A methionine on one of the target's helices stood out at this site, where it met residues from near both ends of the binder's chain. The target was the PTS IIA-like nitrogen-regulatory protein PtsN from Oceanospirillaceae, and the binder was a 67-residue helical minibinder.

Target sequence: MTLRIEDILTQERTLKAVPVTSKKKLLEQLASLVAENMATEHIGEASADDIYERLLGRERMGSTGIGEGIAIPHCRLLQCEQAMGVLLQLETPIDYDAIDGKPIDLVFALLVPEEATDEHLQILATLATNFSQESYRESLRNSPDSKHLYTRAIANA

Starting binder: GLTEEERAFLRKIANKEMYIAFKNIGKTVRAISKSKEGSKKARRLKRILKALAYKLVALFRILEALQ

Modelled complex:
Amino acid sequence: MTLRIEDILTQERTLKAVPVTSKKKLLEQLASLVAENMATEHIGEASADDIYERLLGRERMGSTGIGEGIAIPHCRLLQCEQAMGVLLQLETPIDYDAIDGKPIDLVFALLVPEEATDEHLQILATLATNFSQESYRESLRNSPDSKHLYTRAIANA
Amino acid sequence: GLTEEERAFLRKIANKEMYIAFKNIGKTVRAISKSKEGSKKARRLKRILKALAYKLVALFRILEALQ
Repeated sequence: MTLRIEDILTQERTLKAVPVTSKKKLLEQLASLVAENMATEHIGEASADDIYERLLGRERMGSTGIGEGIAIPHCRLLQCEQAMGVLLQLETPIDYDAIDGKPIDLVFALLVPEEATDEHLQILATLATNFSQESYRESLRNSPDSKHLYTRAIANA
Repeated sequence: GLTEEERAFLRKIANKEMYIAFKNIGKTVRAISKSKEGSKKARRLKRILKALAYKLVALFRILEALQ
């Protein structure tokens, strides 16, 4: 079965105009959001500190900034029962040590269960394909609020 | 087994390969959009896109193993 962005993203995990000002604050915000939503969505249970450490662990191996102002932080999460995404558009672009040297303002975090599946392949490919398109990036960046950001993120590219 | 120096070098290579894969996905998607729908070229480009997707998954797993 092929996972779509709408299968891993929710309105509650999609936020516009996020006021973080550093990579550390971004990862902390992502971890907090994931911990809260895992509990309320019954996807499993992990502390924000644990999630932060896993995201930071991946970042220590090299930035997940993939260019064009996009970052895709990702990690395994032992207590995560299904893949989950978080989409943030930052109020102000931040330094993220991206390989192209550009600051980032669009962040799609991907958390996956311990066991890797073909669903990771499909989701990663879908994310990369969508974010590679200027029209998709501009549609997201021009969203007037979190609701439109979500609707546009899950629309066909 | 691998030394820490060897692991660090492989991490650097894997991260660079993820970035290159993303760039190549973008080039491939753009090429598909400029190609004639249903053509041999479009079908080949879609196979390349699928191969790039598999590469991303492999790189994800490689980086995990190098933590």

All structures and changes in binding described here were computed, and none was measured.

That methionine, M61, lay against binder residues R11, N15 and Q67. Further along the binder's first helix, Y19 touched target I66, I99 and D100, while F22, I25 and V29 followed the target's surface from A128 to Q133. On the second helix, V57, F60 and E64 met target L121, H74 and R76, respectively. Each mutant was made from, and compared with, the best design up to that point, called the template.

## Mutant 1: F22R

Binder F22 sat among target I66, A128, F131 and S132. Replacing it with arginine was predicted to impair binding severely. No reliable bound arrangement emerged, probably because a charged group was costly to bury in this largely nonpolar patch. The starting design remained the template.

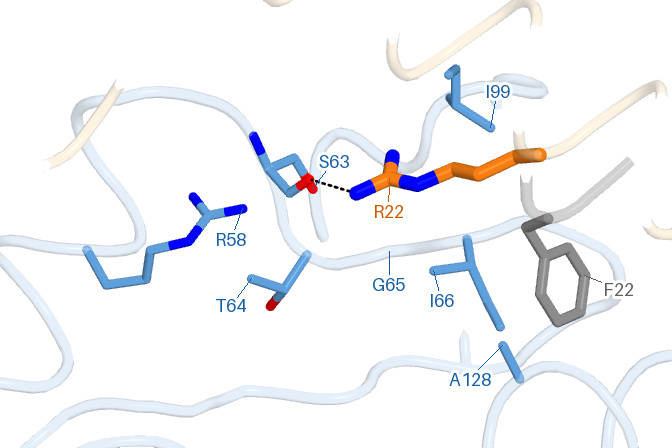
F22R is shown near target S63, I66, I99 and A128, with the old side chain gray, the new one orange and target residues blue. In every panel, a dashed line is a polar contact in that particular model; some don't hold up in repeat predictions, and the text doesn't count them.

## Mutant 2: N15G+Q67R

Binder N15 hydrogen-bonded to the backbone of target M61 and touched G62, and the terminal Q67 rested on M61. With both replaced, predicted binding was weaker, and neither mutation was kept. R67 still reached M61, but G15 made no lasting contact, and binder F22 slipped away from target F131 and S132. Glycine, which lacks a side chain and tends to loosen helices, was a plausible cause, though it was not tested alone.

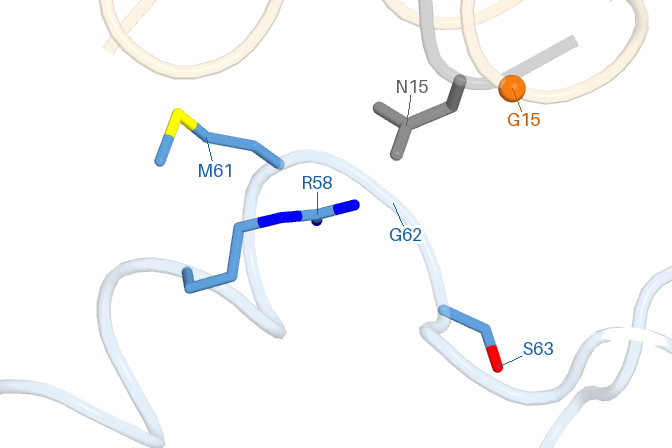
N15G is shown beside target R58, M61, G62 and S63.

## Mutant 3: G26A+A53D

G26, on the binder's first helix, only grazed target S132, as A53 on the second did A125. The pair was expected to hurt badly and was dropped. The mutant could not be placed with confidence. Either position may have lacked room for a larger side chain, or aspartate may have been poorly solvated next to A125.

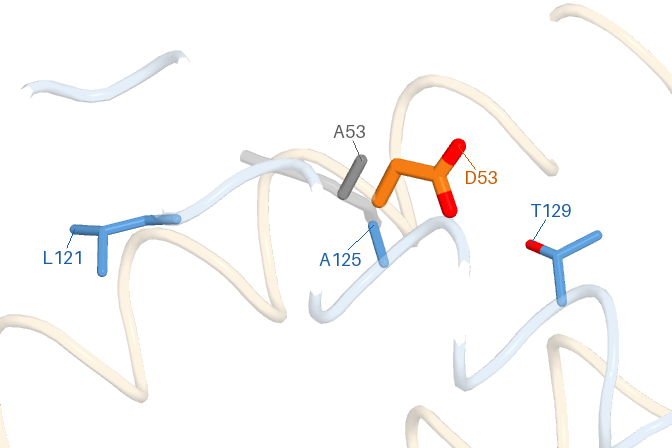
A53D is shown with target L121, A125 and T129.

## Mutant 4: N15K+F22Y

These mutations altered the binder's link to the backbone of target M61 and its ring between target I66 and F131. Predicted binding was far weaker, so the template stood. Without a dependable model of the complex, contacts could not explain the loss or assign it to either mutation.

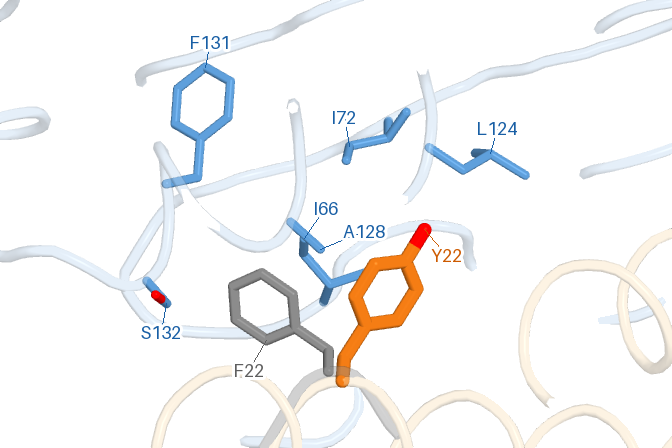
F22Y, laid onto the earlier design's pose, is shown among target I66, A128, F131 and S132.

## Mutant 5: V29H

V29, on the binder's first helix, leaned on target Q133. Histidine there was predicted to boost binding greatly, and this mutant became the template. H29 touched the same glutamine, but binder F22 now also reached target G67 and E68, and binder K23 formed a salt bridge with E68. Binder I25 lost contact with target A128. A larger, polar neighbor may have suited Q133 better and let the helix settle toward the E68 loop.

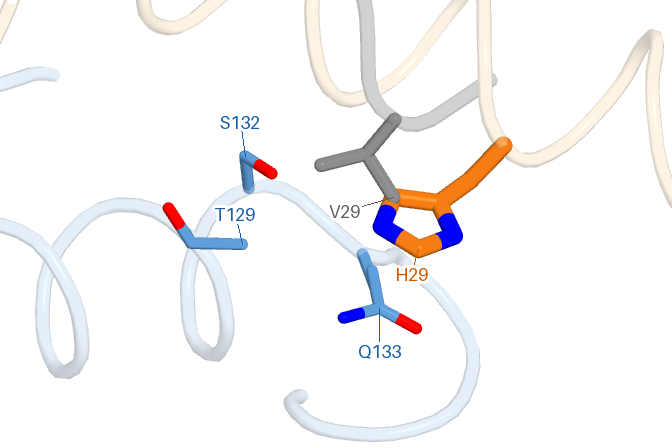
V29H is shown next to target T129, S132 and Q133.

## Mutant 6: G26T+R61K

In the new template, binder G26 brushed target S132, while R61 lay against target L121 and formed a salt bridge with D118. The two mutations were predicted to diminish binding sharply and were discarded. T26 and K61 kept much the same partners, but the binder lost F22's contact with G67, K23's salt bridge with E68 and E64's hydrogen bond to H120. Branched threonine may have nudged the helix outward, although lysine could also have shifted the fit.

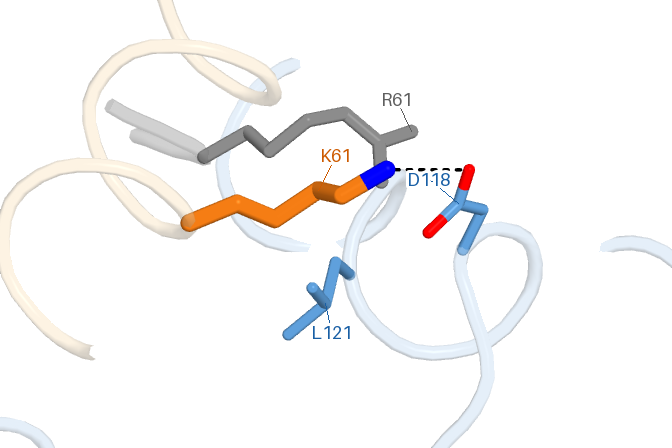
R61K is shown with target D118 and L121.

## Mutant 7: N15H

Binder N15 still hydrogen-bonded to the backbone of target M61. With histidine in its place, predicted binding was stronger, and N15H joined V29H in the template. H15 exchanged the old bond for one to target R58 and rested against G62. Its ring probably helped by combining a hydrogen-bond acceptor with a flat surface to cover the glycine.

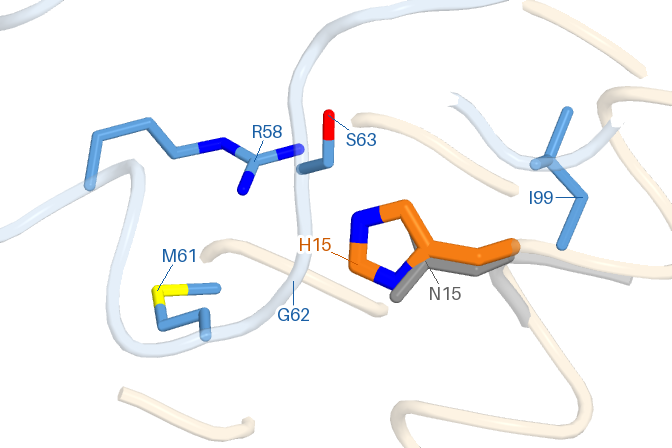
N15H is shown among target R58, M61, G62, S63 and I99.

## Mutant 8: H29K

Binder H29 lay against target Q133. Lysine left predicted binding about the same, so histidine stayed. K29 maintained the contact, and the backbone of binder G26 gained a hydrogen bond to target S132. This suggested that reach and polarity mattered more at position 29 than the ring itself.

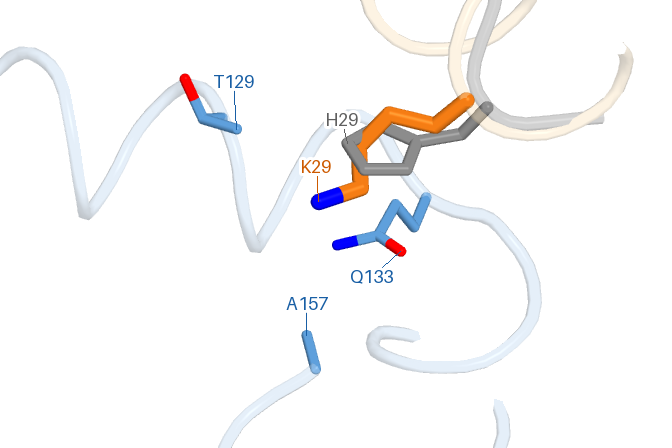
H29K is shown with target T129, Q133 and A157.

## Mutant 9: I25M

Binder I25 touched target T129 and S132. Methionine was expected neither to help nor to hurt, and it was not adopted. M25 retained only T129, which implied that isoleucine's packing against S132 contributed little.

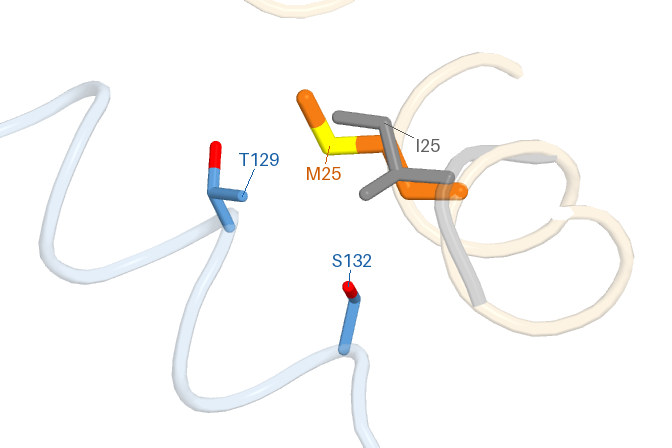
I25M is shown beside target T129 and S132.

## Mutant 10: F22Y

Binder F22 now contacted target I66, G67, E68, A128, F131 and S132. Tyrosine made no appreciable difference to predicted binding, and the template kept phenylalanine. Y22 held these neighbors except E68 and hydrogen-bonded to the backbones of G67 and F131, perhaps only repaying the cost of taking its hydroxyl out of water. The result cast suspicion on N15K in mutant 4, which put a positive charge near target R58, but the templates differed.

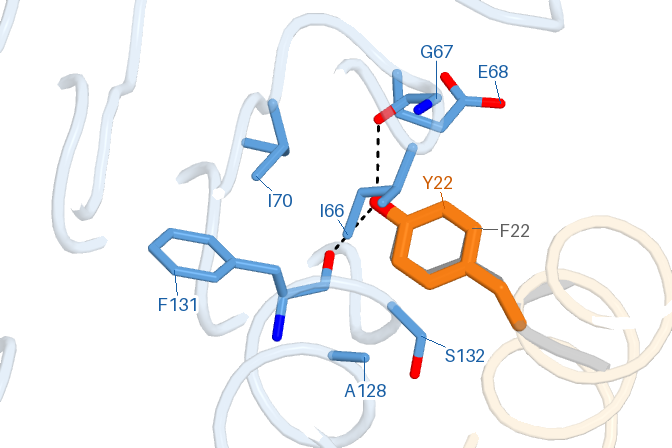
F22Y is shown among target I66, G67, E68, A128, F131 and S132.

## Mutant 11: F22M

The same binder ring, lodged between the target's I66 loop and F131 helix, was changed to methionine. Predicted binding was essentially unchanged, as was the template. M22 touched target I66, A128 and S132, with a backbone hydrogen bond to S132. Binder L56 gained target A128 and binder F60 gained I72 and A125, while binder V57 left L121. A flexible nonpolar chain, with some adjustment of the second helix, apparently stood in for the ring.

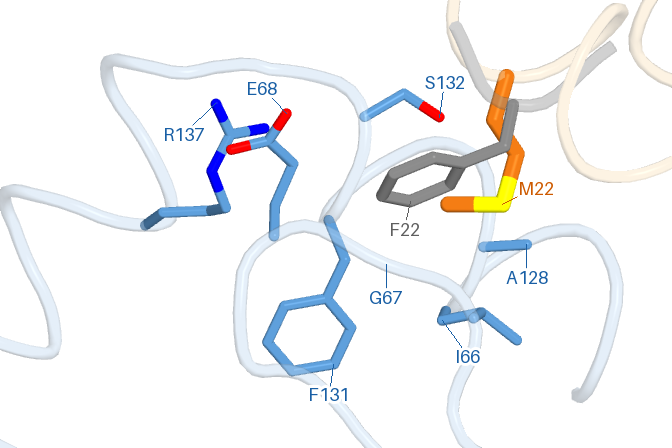
F22M is shown with target I66, A128, F131, S132 and R137.

## Mutant 12: F60R+E64A

On the binder's second helix, F60 rested on target L124, and E64 made a salt bridge with R76 and a hydrogen bond to H120. Replacing both was predicted to impair binding heavily, and the pair was rejected. No trustworthy pose was found. Putting a charge against leucine and removing the acidic partner of R76 could each have contributed.

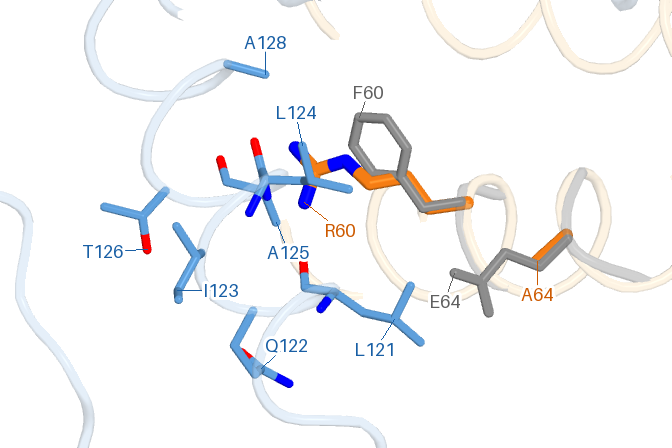
F60R+E64A, laid onto the earlier design's pose, is shown near target L121, L124, A125 and A128.

## Mutant 13: L63H

Binder L63 made a nonpolar contact with target M61. Histidine was expected to hurt, so leucine remained. H63 still touched M61 and hydrogen-bonded to its backbone, but binder H15 moved from target R58 and G62 to S63 and I99. Binder V57 also lost target L121, while F60 gained A125. The added bond probably did not compensate for these rearrangements or for a more polar neighbor to methionine.

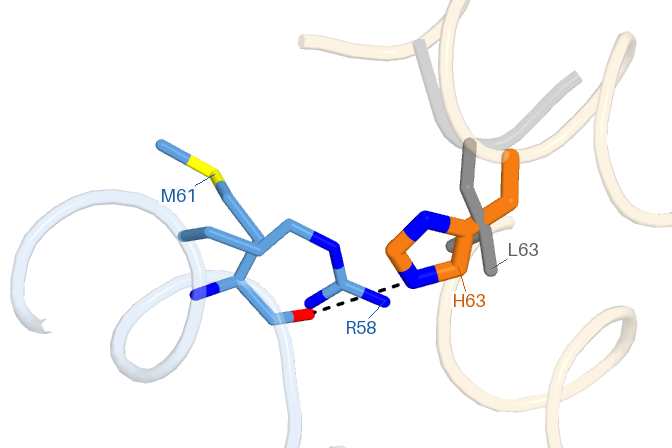
L63H is shown beside target R58 and M61.

## Mutant 14: I25S+L56F

Binder I25 lay on target T129 and S132, and L56, on the other helix, touched A125. Together the mutations were predicted to improve binding, and both entered the template. S25 hydrogen-bonded to S132, F56 covered A125 and A128, and binder M18 reached target I66. The small alanines plausibly left space for a ring, while serine suited its polar partner, but the effects were not separated.

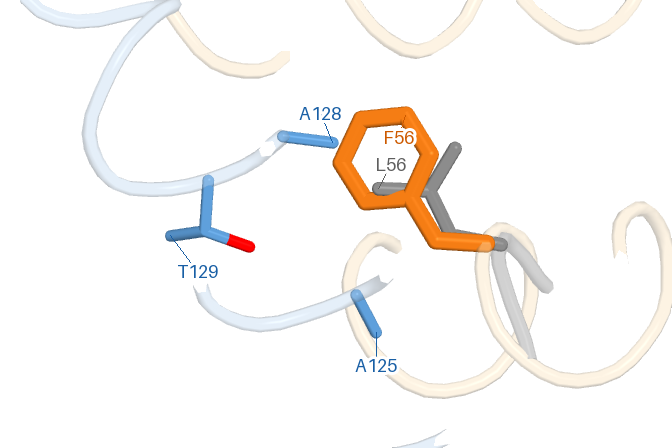
L56F is shown against target A125, A128 and T129.

## Mutant 15: F22L

In this template, binder F22 touched target I66, G67, E68, F131 and S132. Predicted binding was weaker with leucine, which was not retained. L22 gained A128 but lost E68 and F131. Binder M18 also left I66, although F60 picked up target I72. Branched leucine may have filled the space less well than a ring or the more pliable methionine, which had been tried on an earlier template.

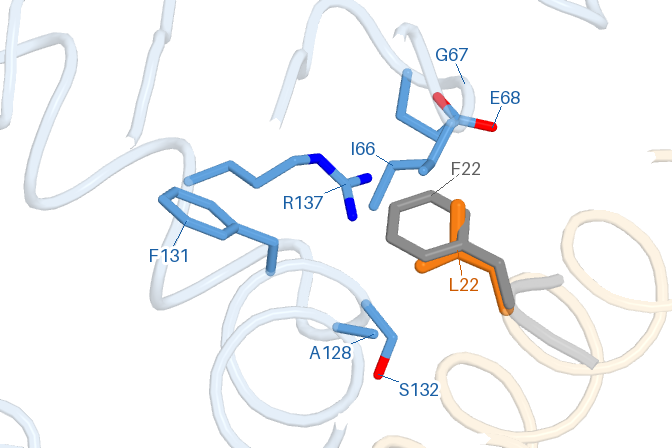
F22L is shown among target I66, G67, E68, A128, F131 and S132.

## Mutant 16: F22R

Arginine again replaced binder F22, whose neighbors now included the acidic target E68 as well as I66 and F131. The mutation was predicted to diminish binding drastically, and phenylalanine stayed. The binder had no convincing placement, suggesting that the nearby acid could not offset the burial of a charge.

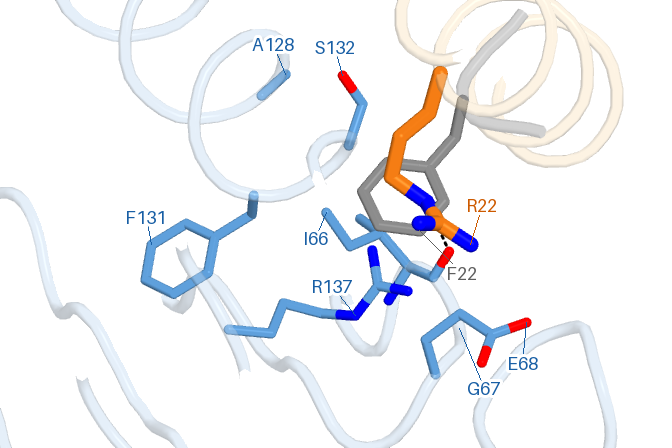
F22R is shown with target I66, E68, F131, S132 and R137.

## Mutant 17: Q67W

The binder's terminal Q67 rested on target M61. With tryptophan, predicted binding held roughly level, and the template was unchanged. W67 spread across target G57, R58 and M61, but extra contact at a presumably mobile chain end seemed to be worth little.

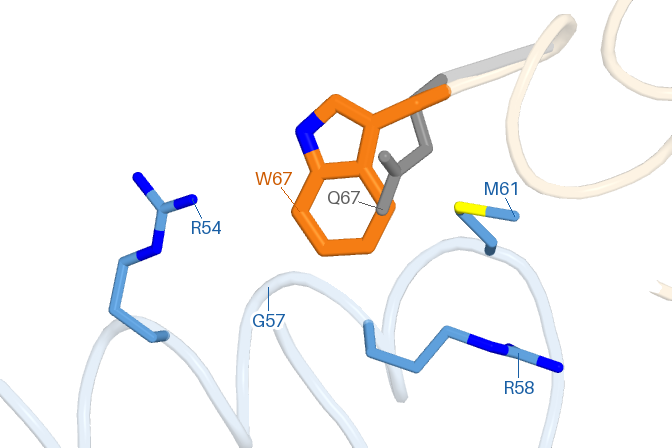
Q67W is shown alongside target R54, G57, R58 and M61.

## The resulting design

The best design was mutant 14, which carried N15H+I25S+V29H+L56F. Its predicted binding was far stronger than that of the starting binder, and its interface was modelled with confidence.

Final binder: GLTEEERAFLRKIAHKEMYIAFKNSGKTHRAISKSKEGSKKARRLKRILKALAYKFVALFRILEALQ

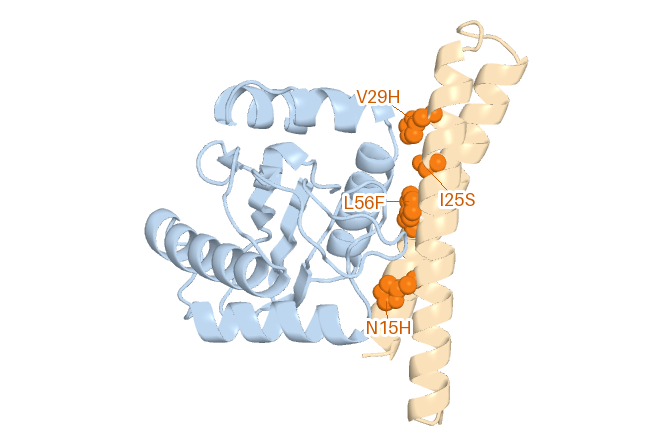
The whole final complex is shown with the target pale blue, the binder pale orange and the side chains changed by N15H+I25S+V29H+L56F as orange spheres.

## What the predictions favored

On the binder's first helix, the predictions favored a large, uncharged side chain at position 22, between target I66 and F131. Phenylalanine, tyrosine and methionine fared alike. Polar residues suited the flanks: histidine at 15 beside target R58 and G62, and histidine or lysine at 29 beside Q133. The large gain from V29H came with a salt bridge from binder K23 to target E68.

Phenylalanine at binder position 56, over target A125 and A128, was favored together with serine at 25, facing S132. The rest of the second helix offered nonpolar V57, F60 and L63 to target L121, L124 and M61, and paired R61 and E64 with target D118 and R76. Of those five positions, only 63 was mutated alone.

The predictions argued against arginine at binder position 22 and, less strongly, against leucine there or histidine at 63. Glycine or lysine at 15, larger residues at 26, charges at 53 or 60, lysine at 61 and loss of the acid at 64 all appeared in disfavored pairs, so they remained suspects without individual proof. A larger ring at position 67 brought no predicted benefit, despite the added surface it covered.